The target is a type II toxin-antitoxin system RelE/ParE family toxin from Lactobacillus.

Target sequence: MTKKVIFEYYDEKEFKNFLYSLPNKEAAKLLVTINKISEYGLLIAQEQQWVKKLENNLFEIRSIYGSDITRALYFHKSGKYYVITHGFKKKKQKTPDFEKDHAKNIRKRVLKRNKNEN

Starting nanobody binder, numbered sequentially: QVQLQESGGGLVQAGGSLRLSCAASGSISSFLYTGWYRQAPGKQRELVAVIIVDDTDYADSVKGRFTISRDNAKNTVYLQMDSLRPEDTAVYYCNAYFRRNLLISYWGQGTQVTVSS

Modelled complex:
């Protein structure tokens, strides 16, 4: 059975470096959450609150380990393919505007490139 | 070049027990996490149990009956399955991430568990 969601990483080296900066348990919890979203799909992921919509075509993967909050932003590219832009630790409450702006800039680049290739 | 090999599946009567093993080989480093998924015919693959270092978590349907554990010296993860029910019939897959290759999800080929009533 194929996965319901396929995540690509905009910058694999950057995302790996982010994961390496986390304690093993936090990194593992985020990867487990990403894997569950891929296997179960977005309807279940939304029901289980593993993801949250931030704005049109911008979403947040939510991983919590103890009091530590780890996030990854993603957007829909095409079909089953979604792109994780980057990860960060959320220190307090709302996702900072600069994190959303960063993801939106990546989204603009990827969707423009994808349209030109089609 | 990492390989995961499941073993320990088979046919068992309801109420019985089985112990699954997932052995890692190749150019491995420390497990970041290991988990067991299962897939019954015509159903979606579902997470059964995970172990992250020494923390464990389970699907509600198996809590109290299944126990995941790890032997680091043997690079092996186990799933002890007690009080088995016909509904536990599935192919069980081992899944792992390793510290060295964080973005690569490794999967075994699966081992069949069949629970007869």
């Amino acid at each position: 059975m194929t996965k319901k969601v396929i995540f690509e990483y905009y910058d694999e080296k950057e995302f790996k470096n982010f994961l390496y900066s986390l304690p093993n348990k936090e990194a593992a919890k985020l990867l487990v959450t990403i894997n569950k979203i891929s296997e179960y799909g977005l309807l279940i992921a939304q029901e289980q609150q593993w993801v949250k919509k931030l704005e049109n075509n911008l979403f947040e993967i939510r991983s919590i380990y103890g009091s530590d909050i780890t996030r990854a932003l993603y957007f829909h590219k095409s079909g089953k393919y979604y792109v994780i832009t980057h990860g960060f630790k959320k220190k307090k409450q709302k996702t900072p505007d600069f994190e959303k702006d960063h993801a939106k800039n990546i989204r603009k680049r990827v969707l423009k490139r994808n349209k030109n290739e089609n | 070049q990492v390989q995961l090999q499941e073993s320990g599946g088979g046919l068992v009567q309801a109420g019985g027990s089985l112990r699954l093993s997932c052995a890692a080989s190749g150019s491995i480093s420390s497990f970041l996490y290991t988990g067991w998924y299962r897939q019954a015919p015509g159903k979606q693959r579902e997470l059964v149990a995970v172990i992250i270092v020494d923390d464990t978590d389970y699907a509600d349907s198996v809590k109290g009956r299944f126990t995941i554990s790890r032997d680091n010296a043997k690079n092996t993860v186990y799933l002890q399955m007690d009080s088995l029910r016909p509904e536990d019939t599935a192919v069980y897959y081992c899944n792992a991430y390793f510290r060295r290759n964080l973005l690569i999800s490794y999967w075994g080929q699966g081992t069949q568990v069949t629970v007869s009533s």

All structures here are computer models, and the binding outcomes are predicted from them rather than measured.

## Design 1: R99K and L102P

In the binder's CDR3, Arg99 hydrogen-bonds to target Tyr20 and Asn24, while Leu102 rests against target Leu19 and Tyr20. When R99K and L102P are introduced, predicted binding improves, and this design becomes the parent for further edits. Lys99 keeps most of arginine's contacts, and Pro102 also reaches target Lys16. Proline may brace the loop against this helix, though neither edit is tested alone.

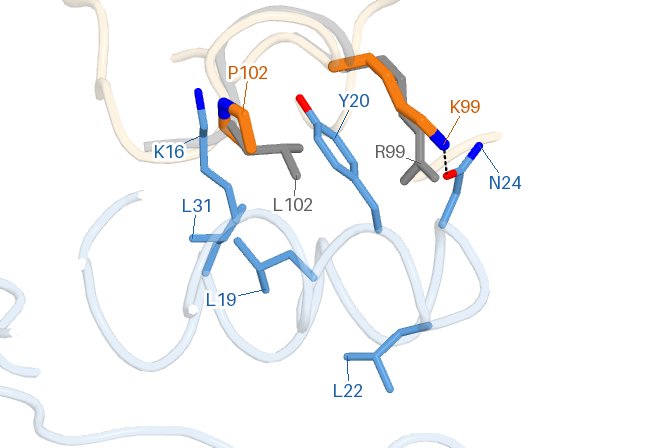
R99K and L102P beside target Lys16, Leu19, Tyr20 and Asn24, with old side chains gray, new ones orange and target residues blue. In every panel, a dashed line is a polar contact in that particular model; the discussion ignores those that don't recur across predictions.

## Design 2: Y33W and I52F

Binder Tyr33 (CDR1) touches target Val32, and Ile52 (CDR2) touches target Lys25 and Ala28. If Y33W and I52F are introduced, binding is expected to weaken greatly. Trp33 still meets Val32, but Phe52 loses Lys25, and binder Asp54 loses its salt bridge to that lysine. The two enlarged side chains may crowd the helix.

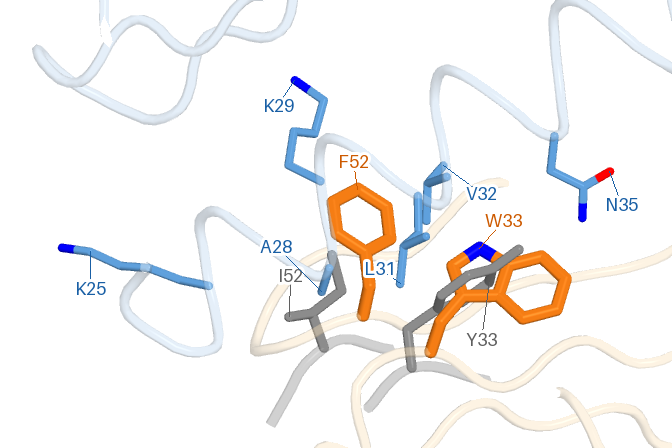
Y33W and I52F near target Lys25, Ala28 and Val32.

## Design 3: L103F

Binder Leu103, in CDR3, nestles among target Tyr9, Glu12, Phe15 and Lys16. The modeled grip of the L103F variant loosens sharply. Phe103 trades Tyr9 for target Leu19, and distant framework contacts with target Lys36 and Tyr40 disappear. The ring probably fits poorly enough to shift the whole binder.

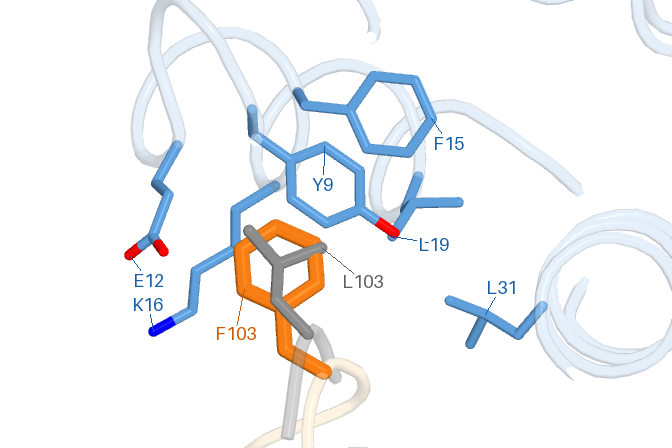
L103F among target Tyr9, Glu12, Phe15, Lys16 and Leu19.

## Design 4: F98G and P102L

In CDR3, binder Phe98 has no lasting target contact, while Pro102 touches target Lys16, Leu19 and Tyr20. When F98G and P102L enter the parent, predicted binding is much weaker. Gly98 also makes no steady contact, Leu102 misses Lys16, and binder Lys99 loses its hydrogen bond to target Asn24. Adding glycine and removing proline could each make the loop too flexible.

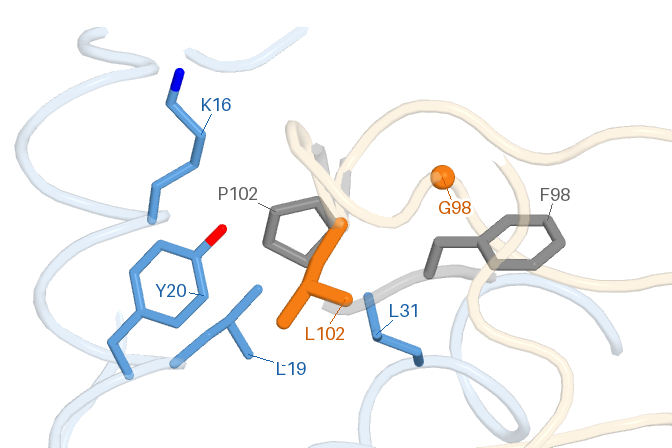
F98G and P102L with target Lys16, Leu19 and Tyr20.

## Design 5: D55L

Binder Asp55, in CDR2, forms a salt bridge with target Lys25 and a hydrogen bond with target Tyr65. If D55L is introduced, binding is predicted to weaken. Leucine leans on Tyr65 but can make neither polar bond, which likely explains the loss.

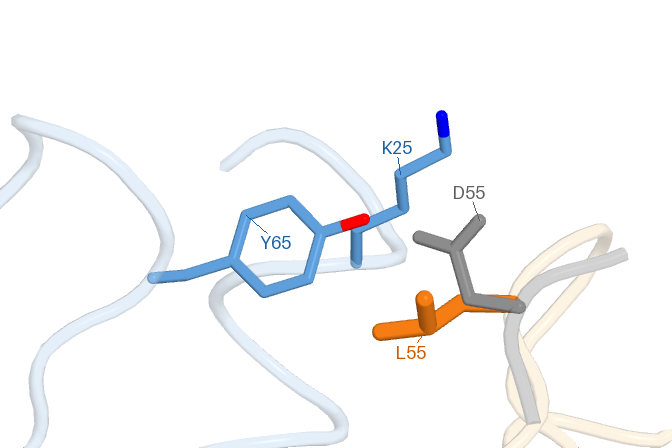
D55L beside target Lys25 and Tyr65.

## Design 6: V53E

Binder Val53, also in CDR2, lies against target Lys25. The computed grip of the V53E variant tightens, making it the new parent. Glu53 touches the same lysine without a steady salt bridge, and binder Lys99 sheds some contacts. Added negative charge may suit this lysine-rich surface, although the contacts alone do not explain the gain.

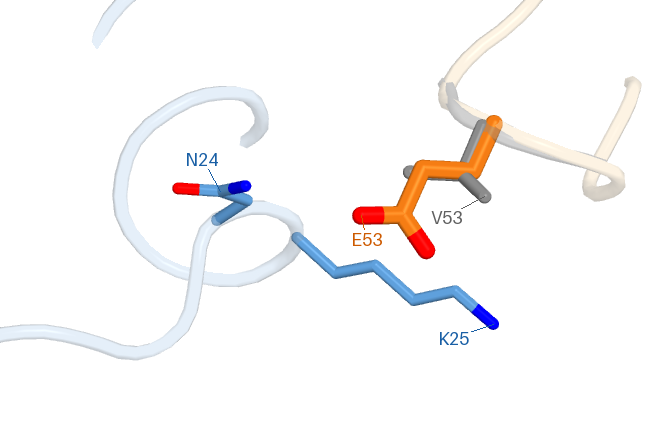
V53E near target Asn24 and Lys25.

## Design 7: S105D

Binder Ser105, late in CDR3, hydrogen-bonds to target Asn35. When S105D is introduced, predicted binding is essentially unchanged, so serine stays. Asp105 forms a salt bridge with target Lys3 instead, apparently exchanging one polar interaction for another of similar worth.

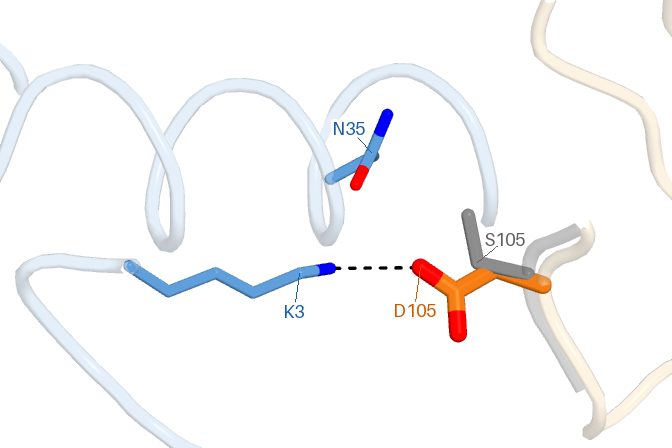
S105D with target Lys3 and Asn35.

## Design 8: Y97P

Binder Tyr97, near the start of CDR3, contacts target Leu31 and Asn35. If Y97P is introduced, binding is expected to weaken. Pro97 has no steady target contact, and binder Leu32 and Tyr33 lose touch with Leu31. Proline lacks a backbone amide hydrogen and may distort the base of the loop.

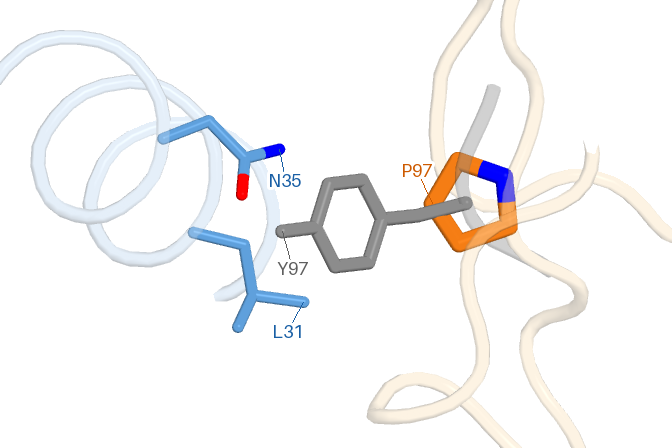
Y97P near target Leu31 and Asn35.

## Design 9: Y97I

The parent still has Tyr97 against target Leu31 and Asn35. The modeled grip of the Y97I variant neither tightens nor loosens, and the edit is set aside. Ile97 retains only Leu31, suggesting that the aromatic ring and its contact with Asn35 are dispensable.

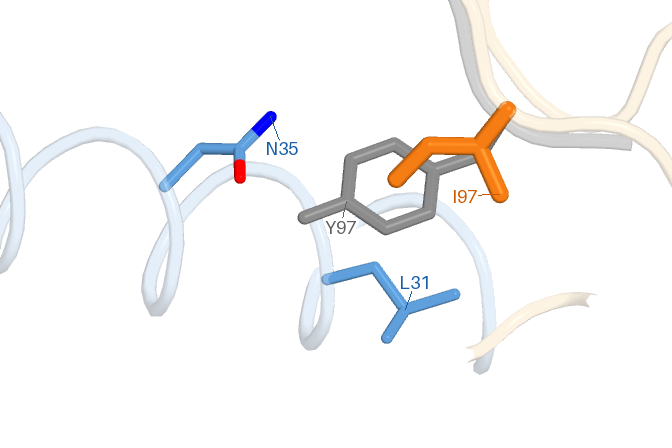
Y97I near target Leu31 and Asn35.

## Design 10: E53T and P102T

Binder Glu53 touches target Lys25, and Pro102 covers target Lys16, Leu19 and Tyr20. When E53T and P102T are introduced, predicted binding falls steeply. Thr53 still meets Lys25, but Thr102 only grazes the helix. Poorer packing is a plausible cause, though its effect cannot be separated from the lost charge at position 53.

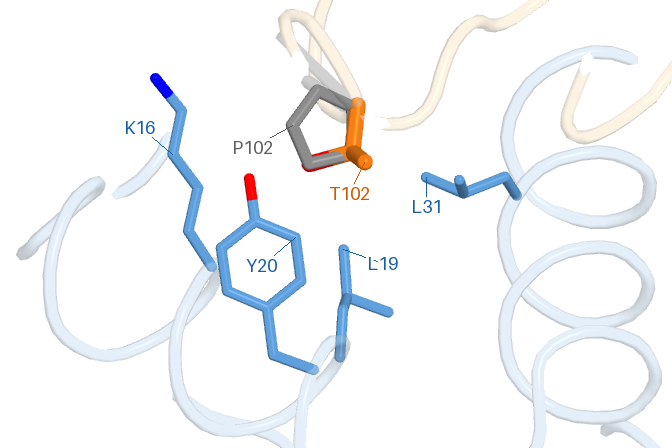
P102T beside target Lys16, Leu19, Tyr20 and Leu31.

## Design 11: S105N

The hydroxyl-bearing Ser105 of the binder hydrogen-bonds to target Asn35. If S105N is introduced, binding is expected to stay about the same, and the parent stands. Asn105 preserves the bond, so this position seems to accept several small polar residues.

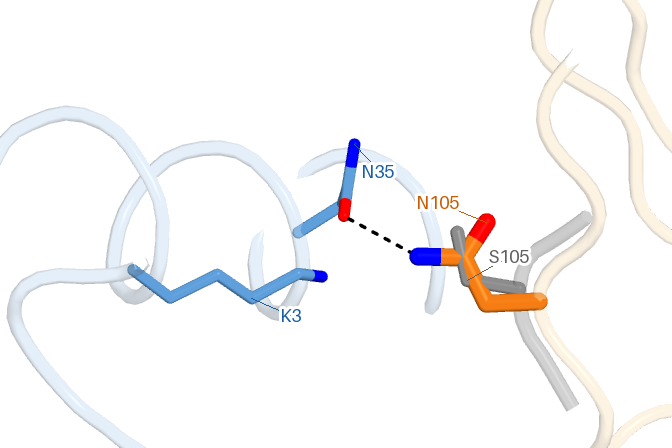
S105N with target Lys3 and Asn35.

## Design 12: Y97A

Binder Tyr97, lying against target Leu31 and Asn35, is now cut back to a methyl group. The predicted grip of the Y97A variant tightens, and it becomes the parent. Ala97 makes no steady target contact, but binder Tyr33 now touches target Ala28, Leu31 and Val32 and hydrogen-bonds to Asn35. Alanine may leave room for this neighbor without the backbone constraint that proline imposes.

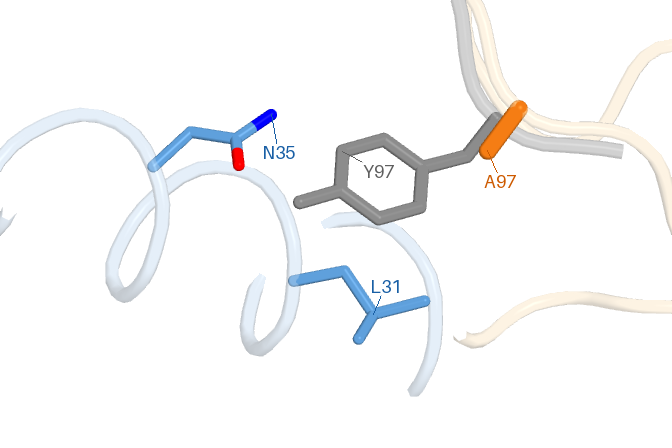
Y97A near target Leu31 and Asn35.

## Design 13: Y33R

Binder Tyr33 covers target Ala28, Leu31 and Val32 and bonds to target Asn35. When Y33R is introduced, computed binding weakens. Arg33 keeps Leu31 and Val32 but loses Ala28 and the hydrogen bond. A flexible, charged chain probably suits this nonpolar patch less well than a flat ring.

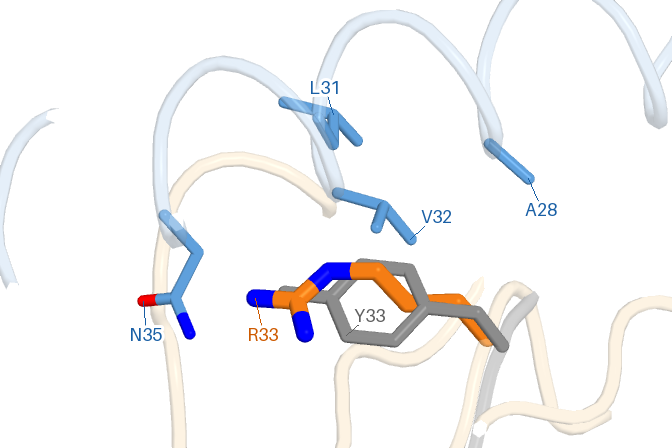
Y33R against target Ala28, Leu31, Val32 and Asn35.

## Design 14: Y33F and F98R

Binder Tyr33 has those same contacts, while Phe98 has no regular partner on the target. If Y33F and F98R are introduced, binding is predicted to stay about level, and neither is retained. Phe33 keeps the nonpolar contacts without bonding to target Asn35, and Arg98 finds no steady partner. Unless the edits offset each other, the ring matters more than its hydroxyl.

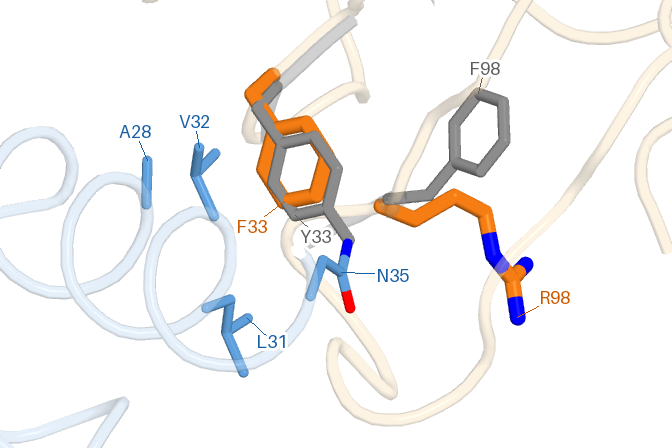
Y33F and F98R with target Ala28, Leu31, Val32 and Asn35.

## Design 15: L103S

Binder Leu103 occupies the site formed by target Tyr9, Glu12, Phe15 and Lys16. The modeled grip of the L103S variant loosens. Ser103 hydrogen-bonds to Glu12 but gives up leucine's packing. With phenylalanine also disfavored, the site appears to need a nonpolar side chain of moderate size.

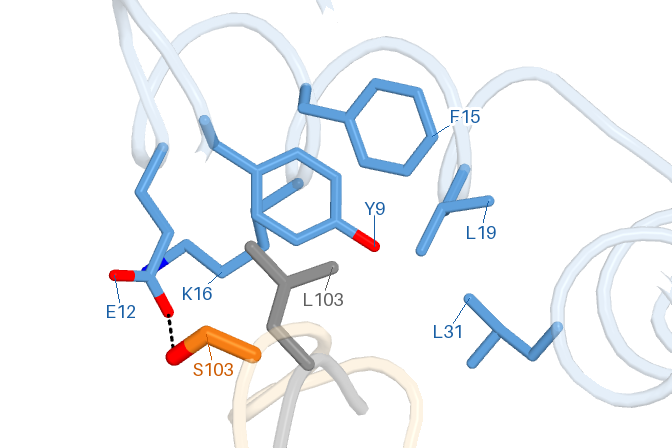
L103S among target Tyr9, Glu12, Phe15 and Lys16.

## Design 16: K99M

In this parent, binder Lys99 holds target Tyr20 only through a backbone hydrogen bond. When K99M is introduced, predicted binding barely moves, so lysine remains. Met99 keeps that bond and touches target Asn24, suggesting that the positive charge contributes little.

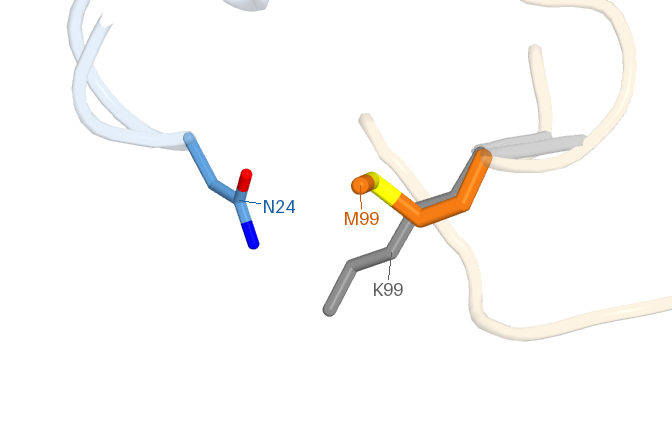
K99M beside target Asn24.

## Design 17: I52Y

Binder Ile52 now contacts target Lys25, Ala28 and Lys29. If I52Y is introduced, binding is expected to remain similar, and the parent is kept. Tyr52 trades Lys25 for target Val32, while binder Asp55 gains a salt bridge to Lys29 and loses its bond to target Tyr65. These changes seem to balance. A ring is tolerated here, hinting that Trp33 was the problem in Design 2, although that parent differed.

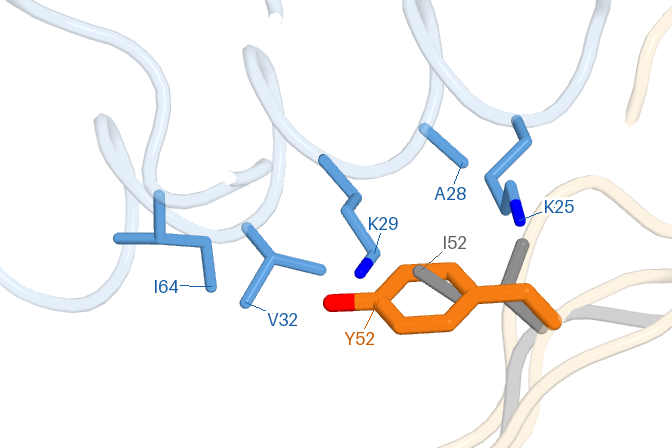
I52Y near target Lys25, Ala28, Lys29 and Val32.

## Design 18: I52L and S105N

Binder Ile52 rests on target Lys25, Ala28 and Lys29, and Ser105 bonds to target Asn35. The computed grip of the variant with I52L and S105N holds steady, and neither edit carries forward. Leu52 leaves Lys25 for target Val32 and Tyr65, while Asn105 keeps the hydrogen bond. Both conservative replacements appear to serve about as well as the originals.

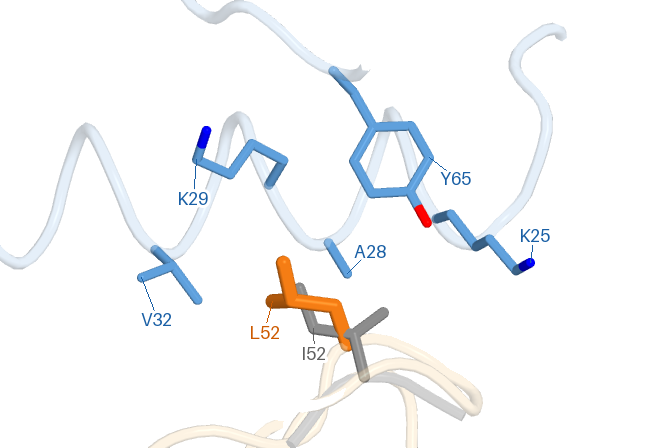
I52L with target Lys25, Ala28, Lys29, Val32 and Tyr65.

## Design 19: D55E

Binder Asp55 pairs with target Lys25 and hydrogen-bonds to target Tyr65. When D55E is introduced, predicted binding is essentially unchanged, and aspartate stays. The longer Glu55 loses Tyr65 but forms salt bridges with both Lys25 and target Lys29. Set beside D55L, this suggests that charge matters more than exact length.

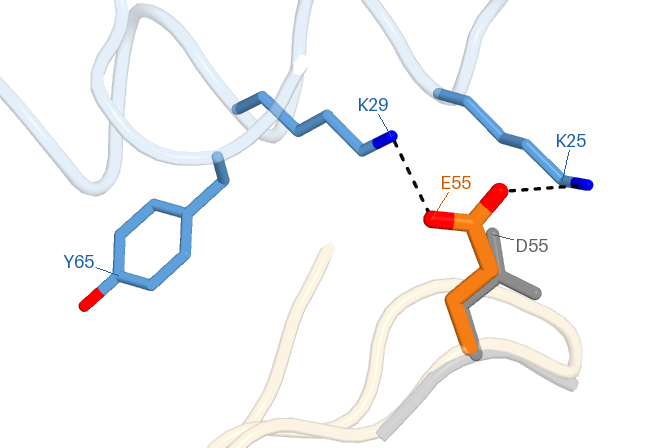
D55E with target Lys25, Lys29 and Tyr65.

## What the target wants from a binder

The best design overall is Design 12, carrying V53E, Y97A, R99K and L102P. It is predicted to bind far better than the starting nanobody, with a confidently modeled interface.

Final sequence: QVQLQESGGGLVQAGGSLRLSCAASGSISSFLYTGWYRQAPGKQRELVAVIIEDDTDYADSVKGRFTISRDNAKNTVYLQMDSLRPEDTAVYYCNAAFKRNPLISYWGQGTQVTVSS

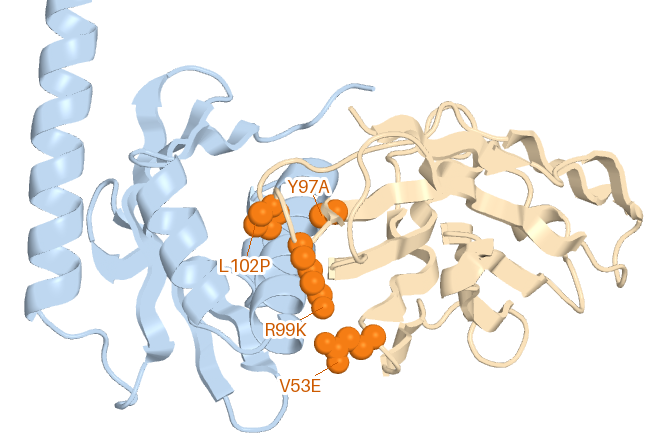
The final complex, with the target pale blue, the binder pale orange and side chains that differ from the start as orange spheres.

The predictions favor close nonpolar packing on the target's helices. Binder Leu103 suits the site around target Phe15, and Pro102 is the best-supported choice against target Lys16, Leu19 and Tyr20, though it is never tested alone. Over target Ala28, Leu31 and Val32, tyrosine or phenylalanine is favored at binder position 33, with a small alanine at 97.

Around target Lys25, the models favor an acidic CDR2, with Glu53, Asp54 and either aspartate or glutamate at 55. Binder positions 52, 99 and 105 are more forgiving, accepting bulky hydrophobic, long and small polar side chains, respectively. The framework also contributes, with binder Arg45 pairing with target Glu39 and Leu47 meeting target Lys36 and Tyr40, but no edit tests these residues.

The predictions argue against phenylalanine or serine at binder position 103, arginine at 33, leucine at 55 and proline at 97. They also disfavor Trp33 with Phe52, and both paired edits that remove Pro102.